# A nanobody against a Cesiribacter STAS/SEC14 domain protein

The starting design is a nanobody that sits across a helical surface and the adjoining loops of its target, a STAS/SEC14 domain-containing protein from Cesiribacter. All structures here are computed, so every effect on binding is a prediction, not a measurement.

Target sequence: MISKQAATVRLFEKTYLVLEYDAQEQLLIQNWKGFASSVQFREGIEKSIDVFKQHKVTRLLSNTKDSAVVKKEDTDWAATYAVGKMLQHGLRSMAFIIPTNAFTQMSVKNFSGLAGGALDQQFFDDVDKAIVWLTAK

Starting nanobody: EVQLVESGGGVVQPGGSLRLSCVASRINFSESIMAWYRQTPGNQRDWLATIYDDGATKYADSVKGRFTVSRDNAKNTVYLQMNSLRPEDTALYYCRDYVTNYWGQGTLVTVSS

A model of the two together, with the target as the first chain:
């Protein structure tokens, strides 16, 4: 049996966000953790946009499992401004890891609704399943 | 300022057809990613179709096979061809540019016998 190993490069690392990039799969992984202030959240999103500008990325995994709630104004901004920029630079598919925090779940659902049908979107409880779905696209 | 103007709405009988237009100004239309949505009173806007800058298209299941989105970059216009219309297609129809996140004012479609 031949096992495929995705090689990722860590492009950004803070307590609230780690960005990992897999060039072979054109995949960016956002690992959100804990609380992020408005400034930190927007910094993390802008860094994510920079990855789309500097690399070939068509797939995004937003791992919000352990993320604290983000203010509605910031998620609205991300779902409109940030999604628009990412689409312009090739984004087509996005997977979410379902957050354990109920208020964060509401924020992610609002984001998904505002992003609309420009993206193939799916929710998962498991990172490996999300990656399998993203890479099958 | 960006402006998106929908037109072509009206009253049509069930089974009929209608073509909507959305004319865009003050955007880079050839690089735009355009979409159609619709809204009924008391409800959120529902996504219907997207057309990407490269001409690729994507449809909601509820309209797949009946609606066709297309674009004419020379006229800065996106179209929605609606066939086999049903009473549940009655709604206010909006276009949206994802890149600028601007919306049009909407054009009303009424499907009624």
């Amino acid at each position: 049996m031949i096992s495929k190993q995705a090689a990722t490069v860590r492009l950004f690392e803070k307590t609230y966000l780690v960005l990992e990039y897999d060039a072979q799969e054109q995949l960016l992984i956002q690992n959100w953790k804990g609380f992020a202030s408005s400034v930190q959240f927007r910094e993390g999103i802008e860094k994510s946009i920079d990855v789309f500008k500097q690399h070939k990325v068509t797939r995004l995994l937003s791992n919000t499992k352990d993320s604290a709630v983000v203010k509605k104004e910031d998620t609205d901004w991300a779902a409109t401004y940030a999604v628009g920029k990412m689409l312009q630079h090739g984004l087509r598919s996005m997977a979410f890891i379902i957050p354990t925090n109920a208020f964060t779940q509401m924020s992610v659902k609002n984001f998904s609704g505002l992003a609309g049908g420009a993206l193939d979107q799916q929710f998962f409880d498991d990172v490996d399943k999300a990656i399998v779905w993203l890479t099958a696209k | 300022e960006v402006q998106l103007v929908e037109s072509g709405g009206g009253v049509v009988q069930p089974g009929g057809s209608l073509r909507l237009s959305c004319v865009a100004s003050r955007i880079n239309f050839s690089e735009s990613i355009m979409a159609w949505y619709r809204q009924t009173p008391g409800n959120q806007r529902d996504w219907l179709a997207t057309i990407y800058d490269d001409g690729a298209t994507k449809y909601a299941d509820s309209v797949k096979g009946r609606f066709t989105v297309s674009r004419d970059n020379a006229k800065n216009t996106v179209y929605l061809q609606m066939n086999s219309l049903r009473p549940e297609d009655t709604a206010l129809y909006y276009c949206r540019d994802y890149v600028t996140n601007y919306w049009g004012q909407g054009t009303l479609v009424t499907v009624s016998s």

Numbering runs sequentially along each chain, not by an antibody scheme. On the helical side, the binder's Ile33 (CDR1) rests on target Leu87, while Val99 and Asn101 (CDR3) meet target Gln88 and Thr80. The target loop around Ala118 offers its backbone to the binder's Tyr52 and Lys58 (CDR2) and Arg96 and Tyr98 (CDR3), and framework Trp47 lies against target Gly117. This is the first working design.

## The tyrosines beside target Ala118

The first design combines I33N and Y52W. Ile33 packs on target Leu87, and Tyr52 lies against target Arg92 while hydrogen bonding to the Ala118 backbone. The pair is expected to reduce affinity sharply. No reliable binding mode emerges, and either the lost hydrophobic contact or the lost hydroxyl could be responsible.

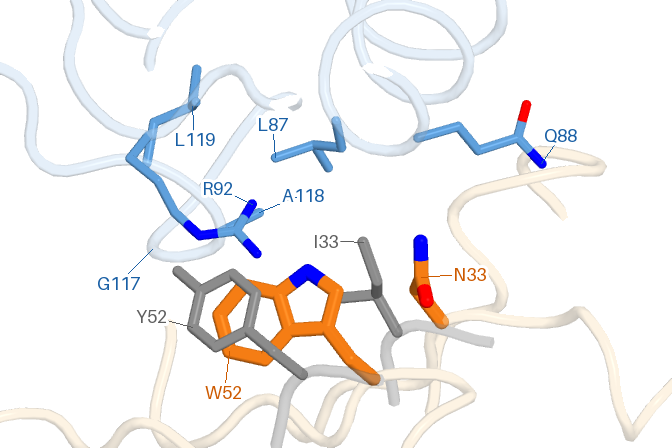
I33N and Y52W near target Leu87, Arg92 and Ala118, with old side chains in gray, new ones in orange and target residues in blue. Dashes in these pictures mark polar contacts in a single prediction; the discussion ignores those that don't recur across predictions.

Y98F removes the hydroxyl from a residue that packs on target Leu87 and Ala118 and bonds to the Ala118 backbone. Predicted affinity is essentially unchanged, and the working design stays. Phenylalanine keeps the packing and adds target Gly117, suggesting that this hydrogen bond is dispensable.

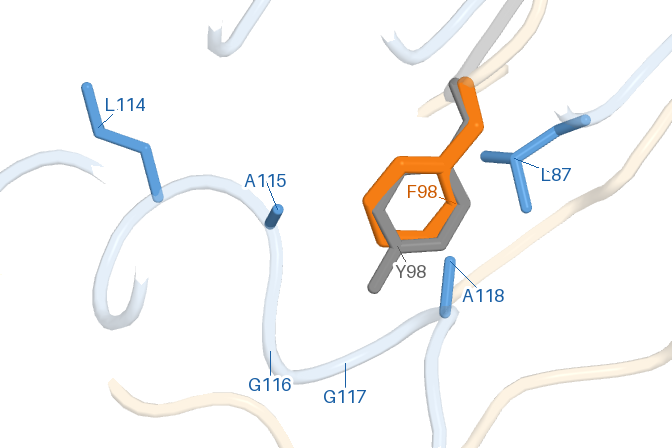
Y98F beside target Leu87, Gly117 and Ala118.

Y52F with Y98F takes the hydroxyl from both tyrosines that bond to target Ala118. This is expected to hurt. Both rings still pack, but neither bond survives. Since Y98F alone is neutral, the hydroxyl of Tyr52 is probably the one that matters.

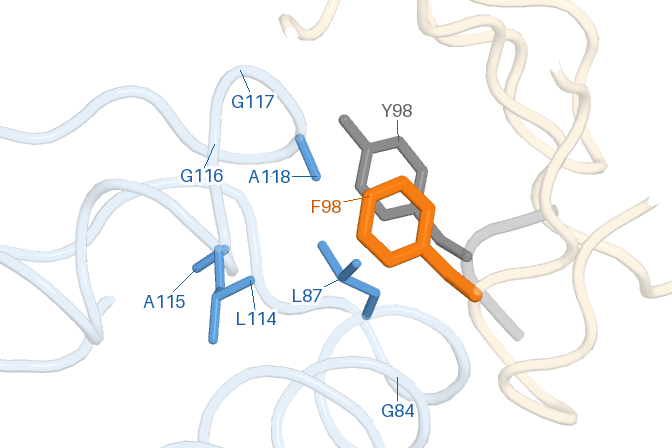
Y98F, from the double replacement, near target Leu87 and Ala118.

## CDR2 and the target loops

K58R replaces a lysine that bonds to the backbone of target Gly117 and Leu119 and forms a salt bridge with Asp120. It is expected to enhance affinity, and becomes the working design. Arginine keeps the backbone bonds and packs against Asp120. The binder's Thr50 now bonds to target Gly117, and its Asp54 pairs with target Arg92. The broad guanidinium group, with more hydrogen-bond donors, may settle CDR2 more snugly against the loop.

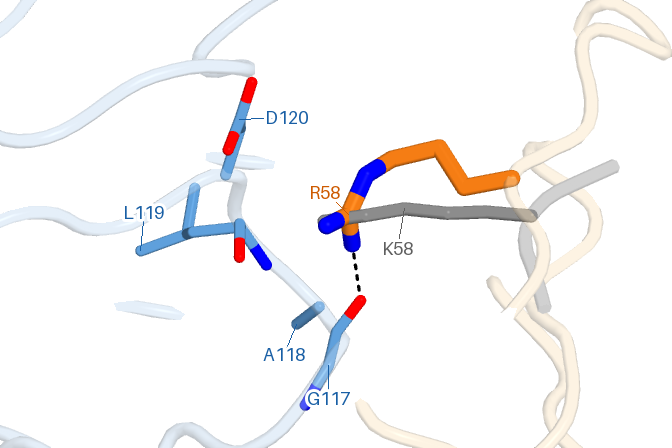
K58R alongside target Gly117, Leu119 and Asp120.

T50F and D54S alter the residues that bond to target Gly117 and pair with target Arg92, respectively. Together they are expected to hurt badly. The model finds no dependable pose; crowding by the ring and loss of the charge pair are both plausible causes.

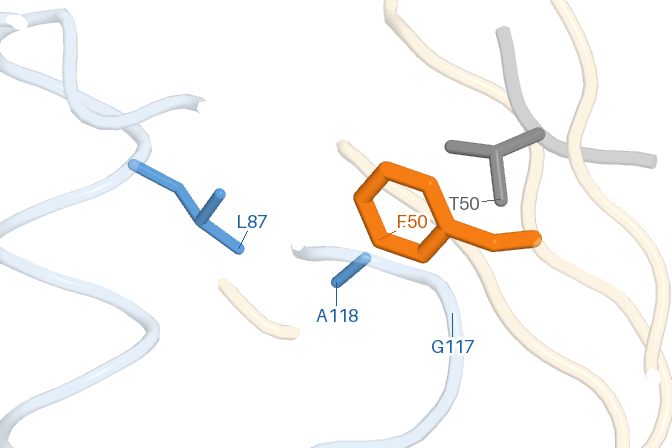
T50F near target Leu87, Gly117 and Ala118.

T50L and R58D change two partners of the target Gly117 backbone, of which Arg58 also contacts Leu119 and Asp120. The design is expected to reduce affinity greatly. The nanobody shifts: Asp58 pairs with target Arg92, Leu50 only grazes the surface, and Tyr52 loses its backbone bond. Aspartate cannot donate arginine's hydrogen bonds and would repel target Asp120, which may drive the move.

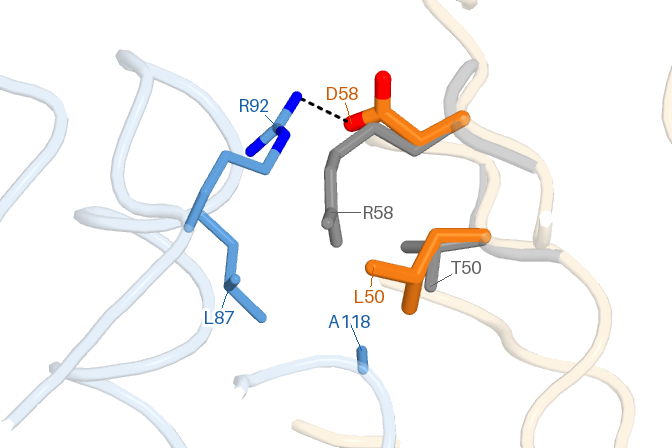
R58D and T50L near target Leu87, Arg92 and Ala118, with the old binder laid onto the new pose.

## CDR3 and the edge of CDR1

Y98R replaces a ring that, in the working design, packs on target Leu87, Gly117 and Ala118 and bonds to the backbone of the latter two. A large reduction in affinity is expected. Arginine retains some packing and bonds to the target Ala115 backbone, but the binder's Thr50 and Asp54 lose their polar contacts. The long, charged chain may unsettle neighboring CDR2.

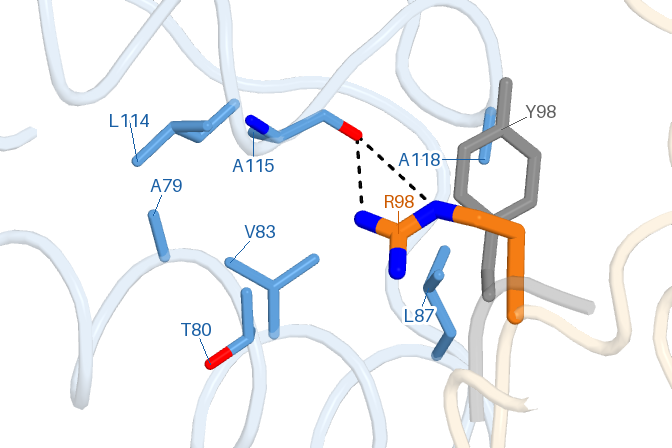
Y98R among target Leu87, Ala115 and Ala118.

N28T changes a CDR1 residue with no lasting target contact. It is expected neither to help nor to hurt, and is not kept. Threonine also stays clear of the target.

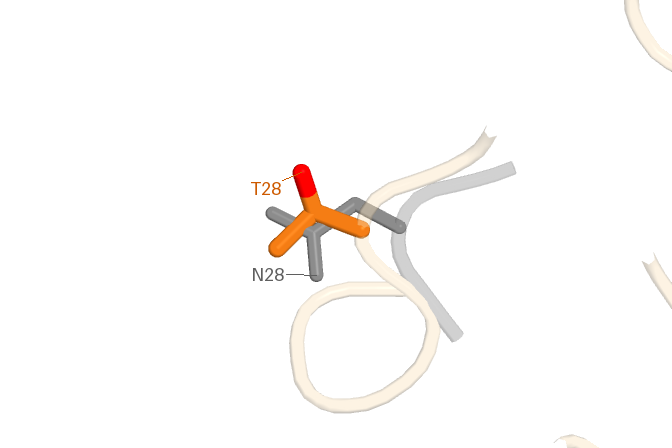
N28T, with no target residue close enough to draw.

## Facing target Arg92

Y52T puts a short side chain in place of the ring that lies on target Arg92 and bonds to Ala118. It is expected to hurt severely, and no trustworthy pose remains. Threonine has a hydroxyl, but presumably lacks the reach to use it.

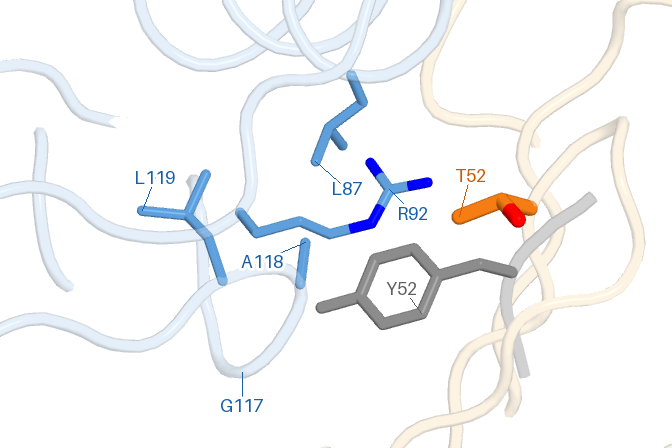
Y52T near target Arg92 and Ala118.

In the next design, T50L and Y52R replace the residues bonded to the backbone of target Gly117 and Ala118. The combination is expected to reduce affinity. Leu50 packs on Ala118, but Arg52 brings a positive charge against target Arg92, which loses its salt bridges to the binder's Asp53 and Asp54. Repulsion is a likely contributor.

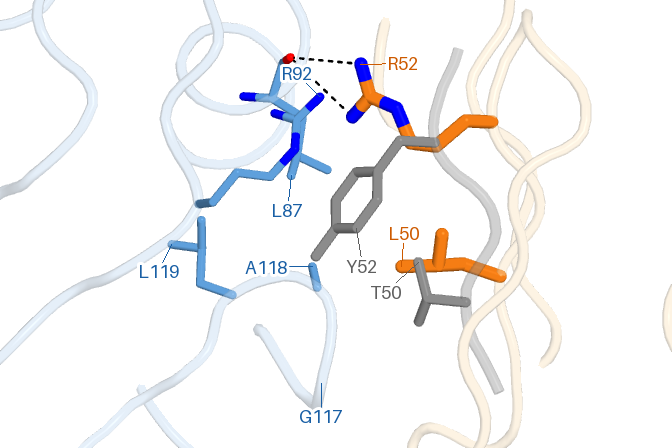
Y52R and T50L near target Arg92, Gly117 and Ala118.

Y52N and D53F exchange the ring resting on target Arg92 and an aspartate paired with it. They are expected to hurt a great deal. Both new residues merely brush Arg92, and the binder's Asp54 lets go of it too. New contacts along the target loop, including an Arg58 salt bridge to Asp120, apparently cannot compensate.

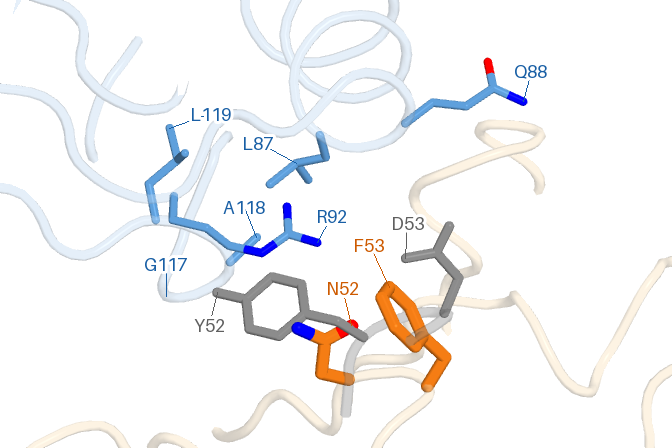
Y52N and D53F around target Gln88, Arg92 and Ala118.

## Along the target helix

S30D changes a CDR1 residue that makes no consistent contact, and V99M lengthens one that packs on target Gln88. The pair is expected to enhance affinity and is carried forward. Asp30 remains off the target, while Met99 spreads over target Gly84, Lys85 and Gln88. The backbone of binder Glu31 gains a bond to Gln88, although binder Asp53 leaves target Arg92. Flexible methionine plausibly fills the space above the glycine, but neither replacement is tested alone.

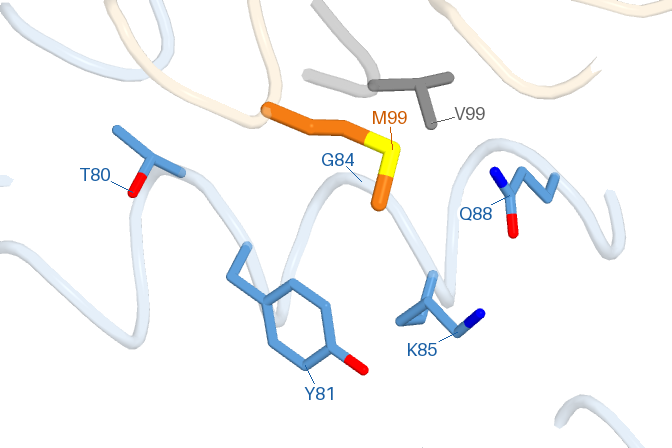
V99M against target Gly84, Lys85 and Gln88.

Y98D replaces a ring that now packs only on target Ala118. This is expected to hurt. Aspartate makes just glancing contact with target Thr80 and Ala118, and the binder's Thr50 and Asp54 lose their polar contacts. Lost packing, with no partner for the new charge, may explain the result.

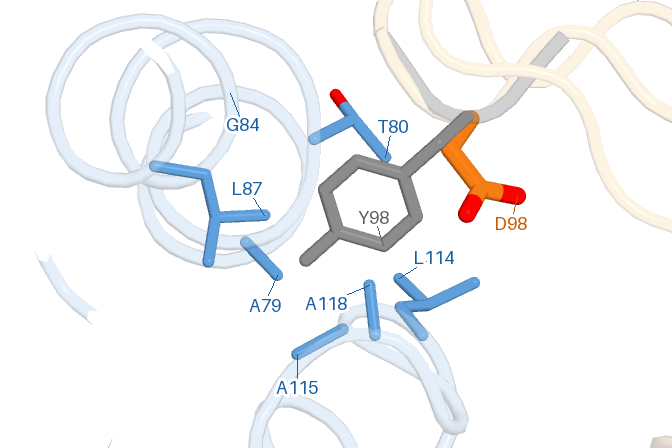
Y98D near target Thr80, Leu87 and Ala118.

R58K restores lysine at the contact with target Gly117 and Asp120, while N101L changes the residue resting on target Thr80. Together they are expected to reduce affinity. Lys58 bonds to the loop and pairs with Asp120, and Leu101 reaches target Leu114, yet the binder's Ile33, Thr50 and Tyr52 lose contacts. This fits the earlier preference for arginine, though N101L may share the blame.

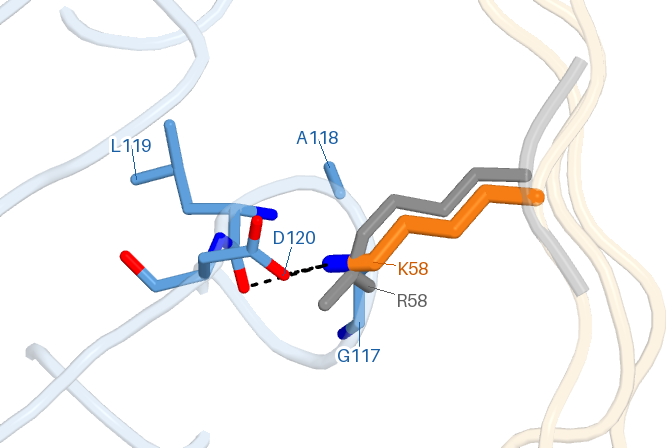
R58K beside target Gly117, Leu119 and Asp120.

## Between the helix and the loop

D53L and R96Y replace an aspartate now packed on target Gln88 and an arginine bonded to the target Leu114 backbone. The design is expected to hurt substantially. With no convincing pose to inspect, the loss of Arg96's bond is only one possible cause.

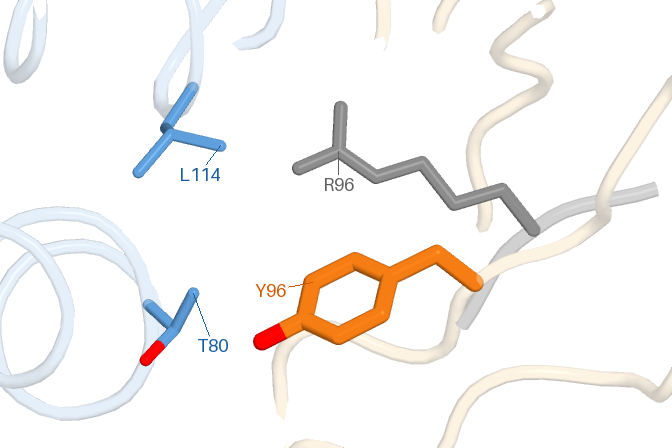
R96Y near target Thr80 and Leu114.

I33M changes the residue on target Gly84 and Leu87, and D53S shortens the one on target Gln88. These are expected to reduce affinity steeply. No stable pose is found, so contacts offer no explanation and the two effects cannot be separated.

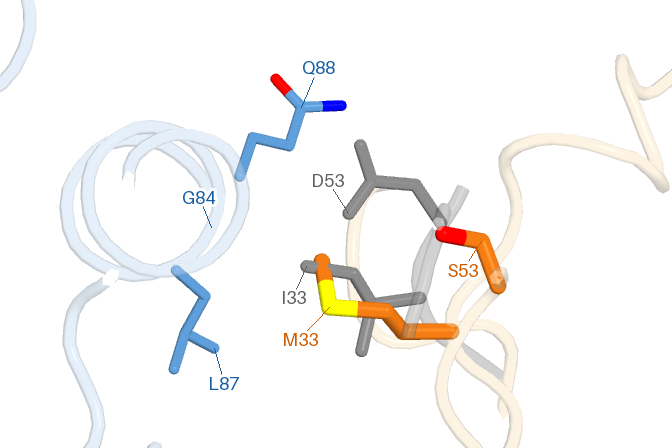
I33M and D53S near target Gly84, Leu87 and Gln88.

Y52W, now on its own, enlarges a ring that packs on target Leu87, Arg92 and Ala118 and bonds to the Ala118 backbone. It is expected to hurt heavily. Tryptophan keeps the packing but loses the bond, and the binder's Thr50, Asp53 and Asp54 give up contacts as well. Aromatic bulk seems no substitute for a well-placed hydroxyl.

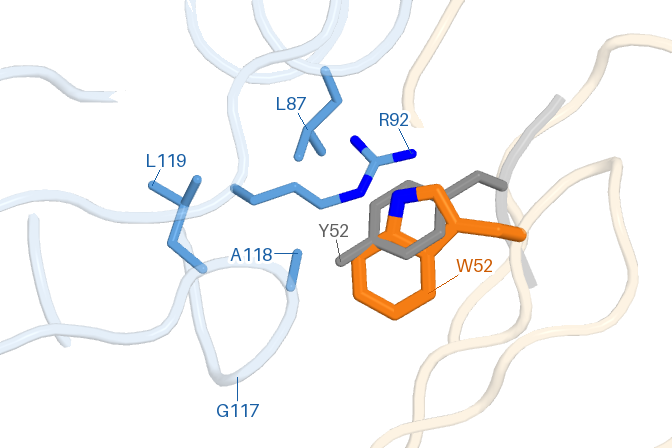
Y52W among target Leu87, Arg92 and Ala118.

D53N and Y98D replace the aspartate on target Gln88 and the ring on target Ala118. The pair is expected to enhance affinity and becomes the working design. Asn53 packs on Gln88 and bonds to its backbone, Asp98 has only fleeting contacts, and binder Thr50 packs on Ala118. Because Y98D alone is expected to hurt, the gain seems to depend on D53N, whose amide can donate a hydrogen bond that a carboxylate cannot. Whether Asp98 contributes alongside it is unknown.

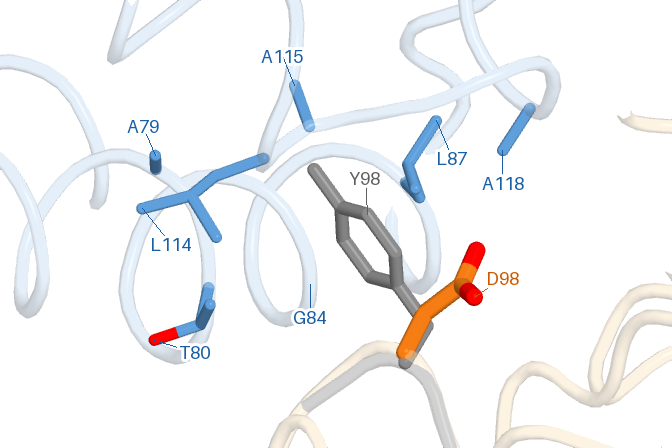
Y98D, from the design that also carries D53N, near target Thr80, Ala115 and Ala118.

## What the target wants

This last design is the best overall, carrying S30D, D53N, K58R, Y98D and V99M. It is expected to enhance affinity greatly over the start, and its interface is modeled with confidence.

Final nanobody: EVQLVESGGGVVQPGGSLRLSCVASRINFDESIMAWYRQTPGNQRDWLATIYNDGATRYADSVKGRFTVSRDNAKNTVYLQMNSLRPEDTALYYCRDDMTNYWGQGTLVTVSS

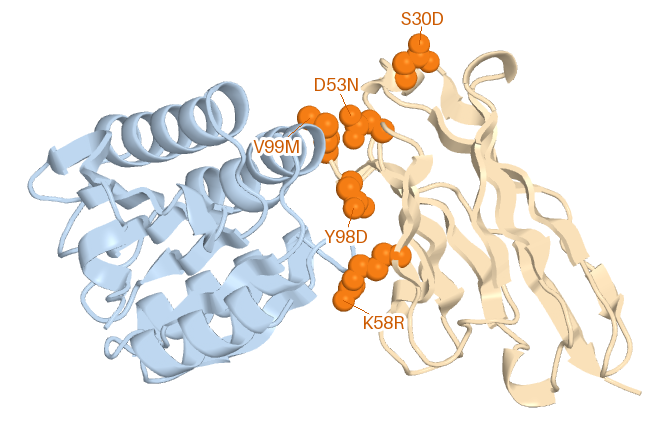
The final complex, with the target in pale blue, the binder in pale orange and side chains that differ from the start as orange spheres.

The predictions favor a binder that hydrogen bonds to the target's exposed backbone. Tyrosine at binder position 52 is the clearest preference, with its ring on target Arg92 and its hydroxyl reaching Ala118. Arginine suits position 58, beside target Gly117 and Asp120, and asparagine suits position 53, at target Gln88. Along the helix, the favored designs have a long, flexible, nonpolar methionine at 99. They also retain Ile33 on target Leu87, a small Thr50, an acidic Asp54 facing target Arg92, and Arg96 at target Leu114, though these were changed only in pairs.

The predictions argue against replacing Tyr52, bringing positive charge near target Arg92, or placing an acid at 58. Position 98 depends on context: it tolerates phenylalanine, disfavors arginine, and accepts aspartate only in the design with Asn53.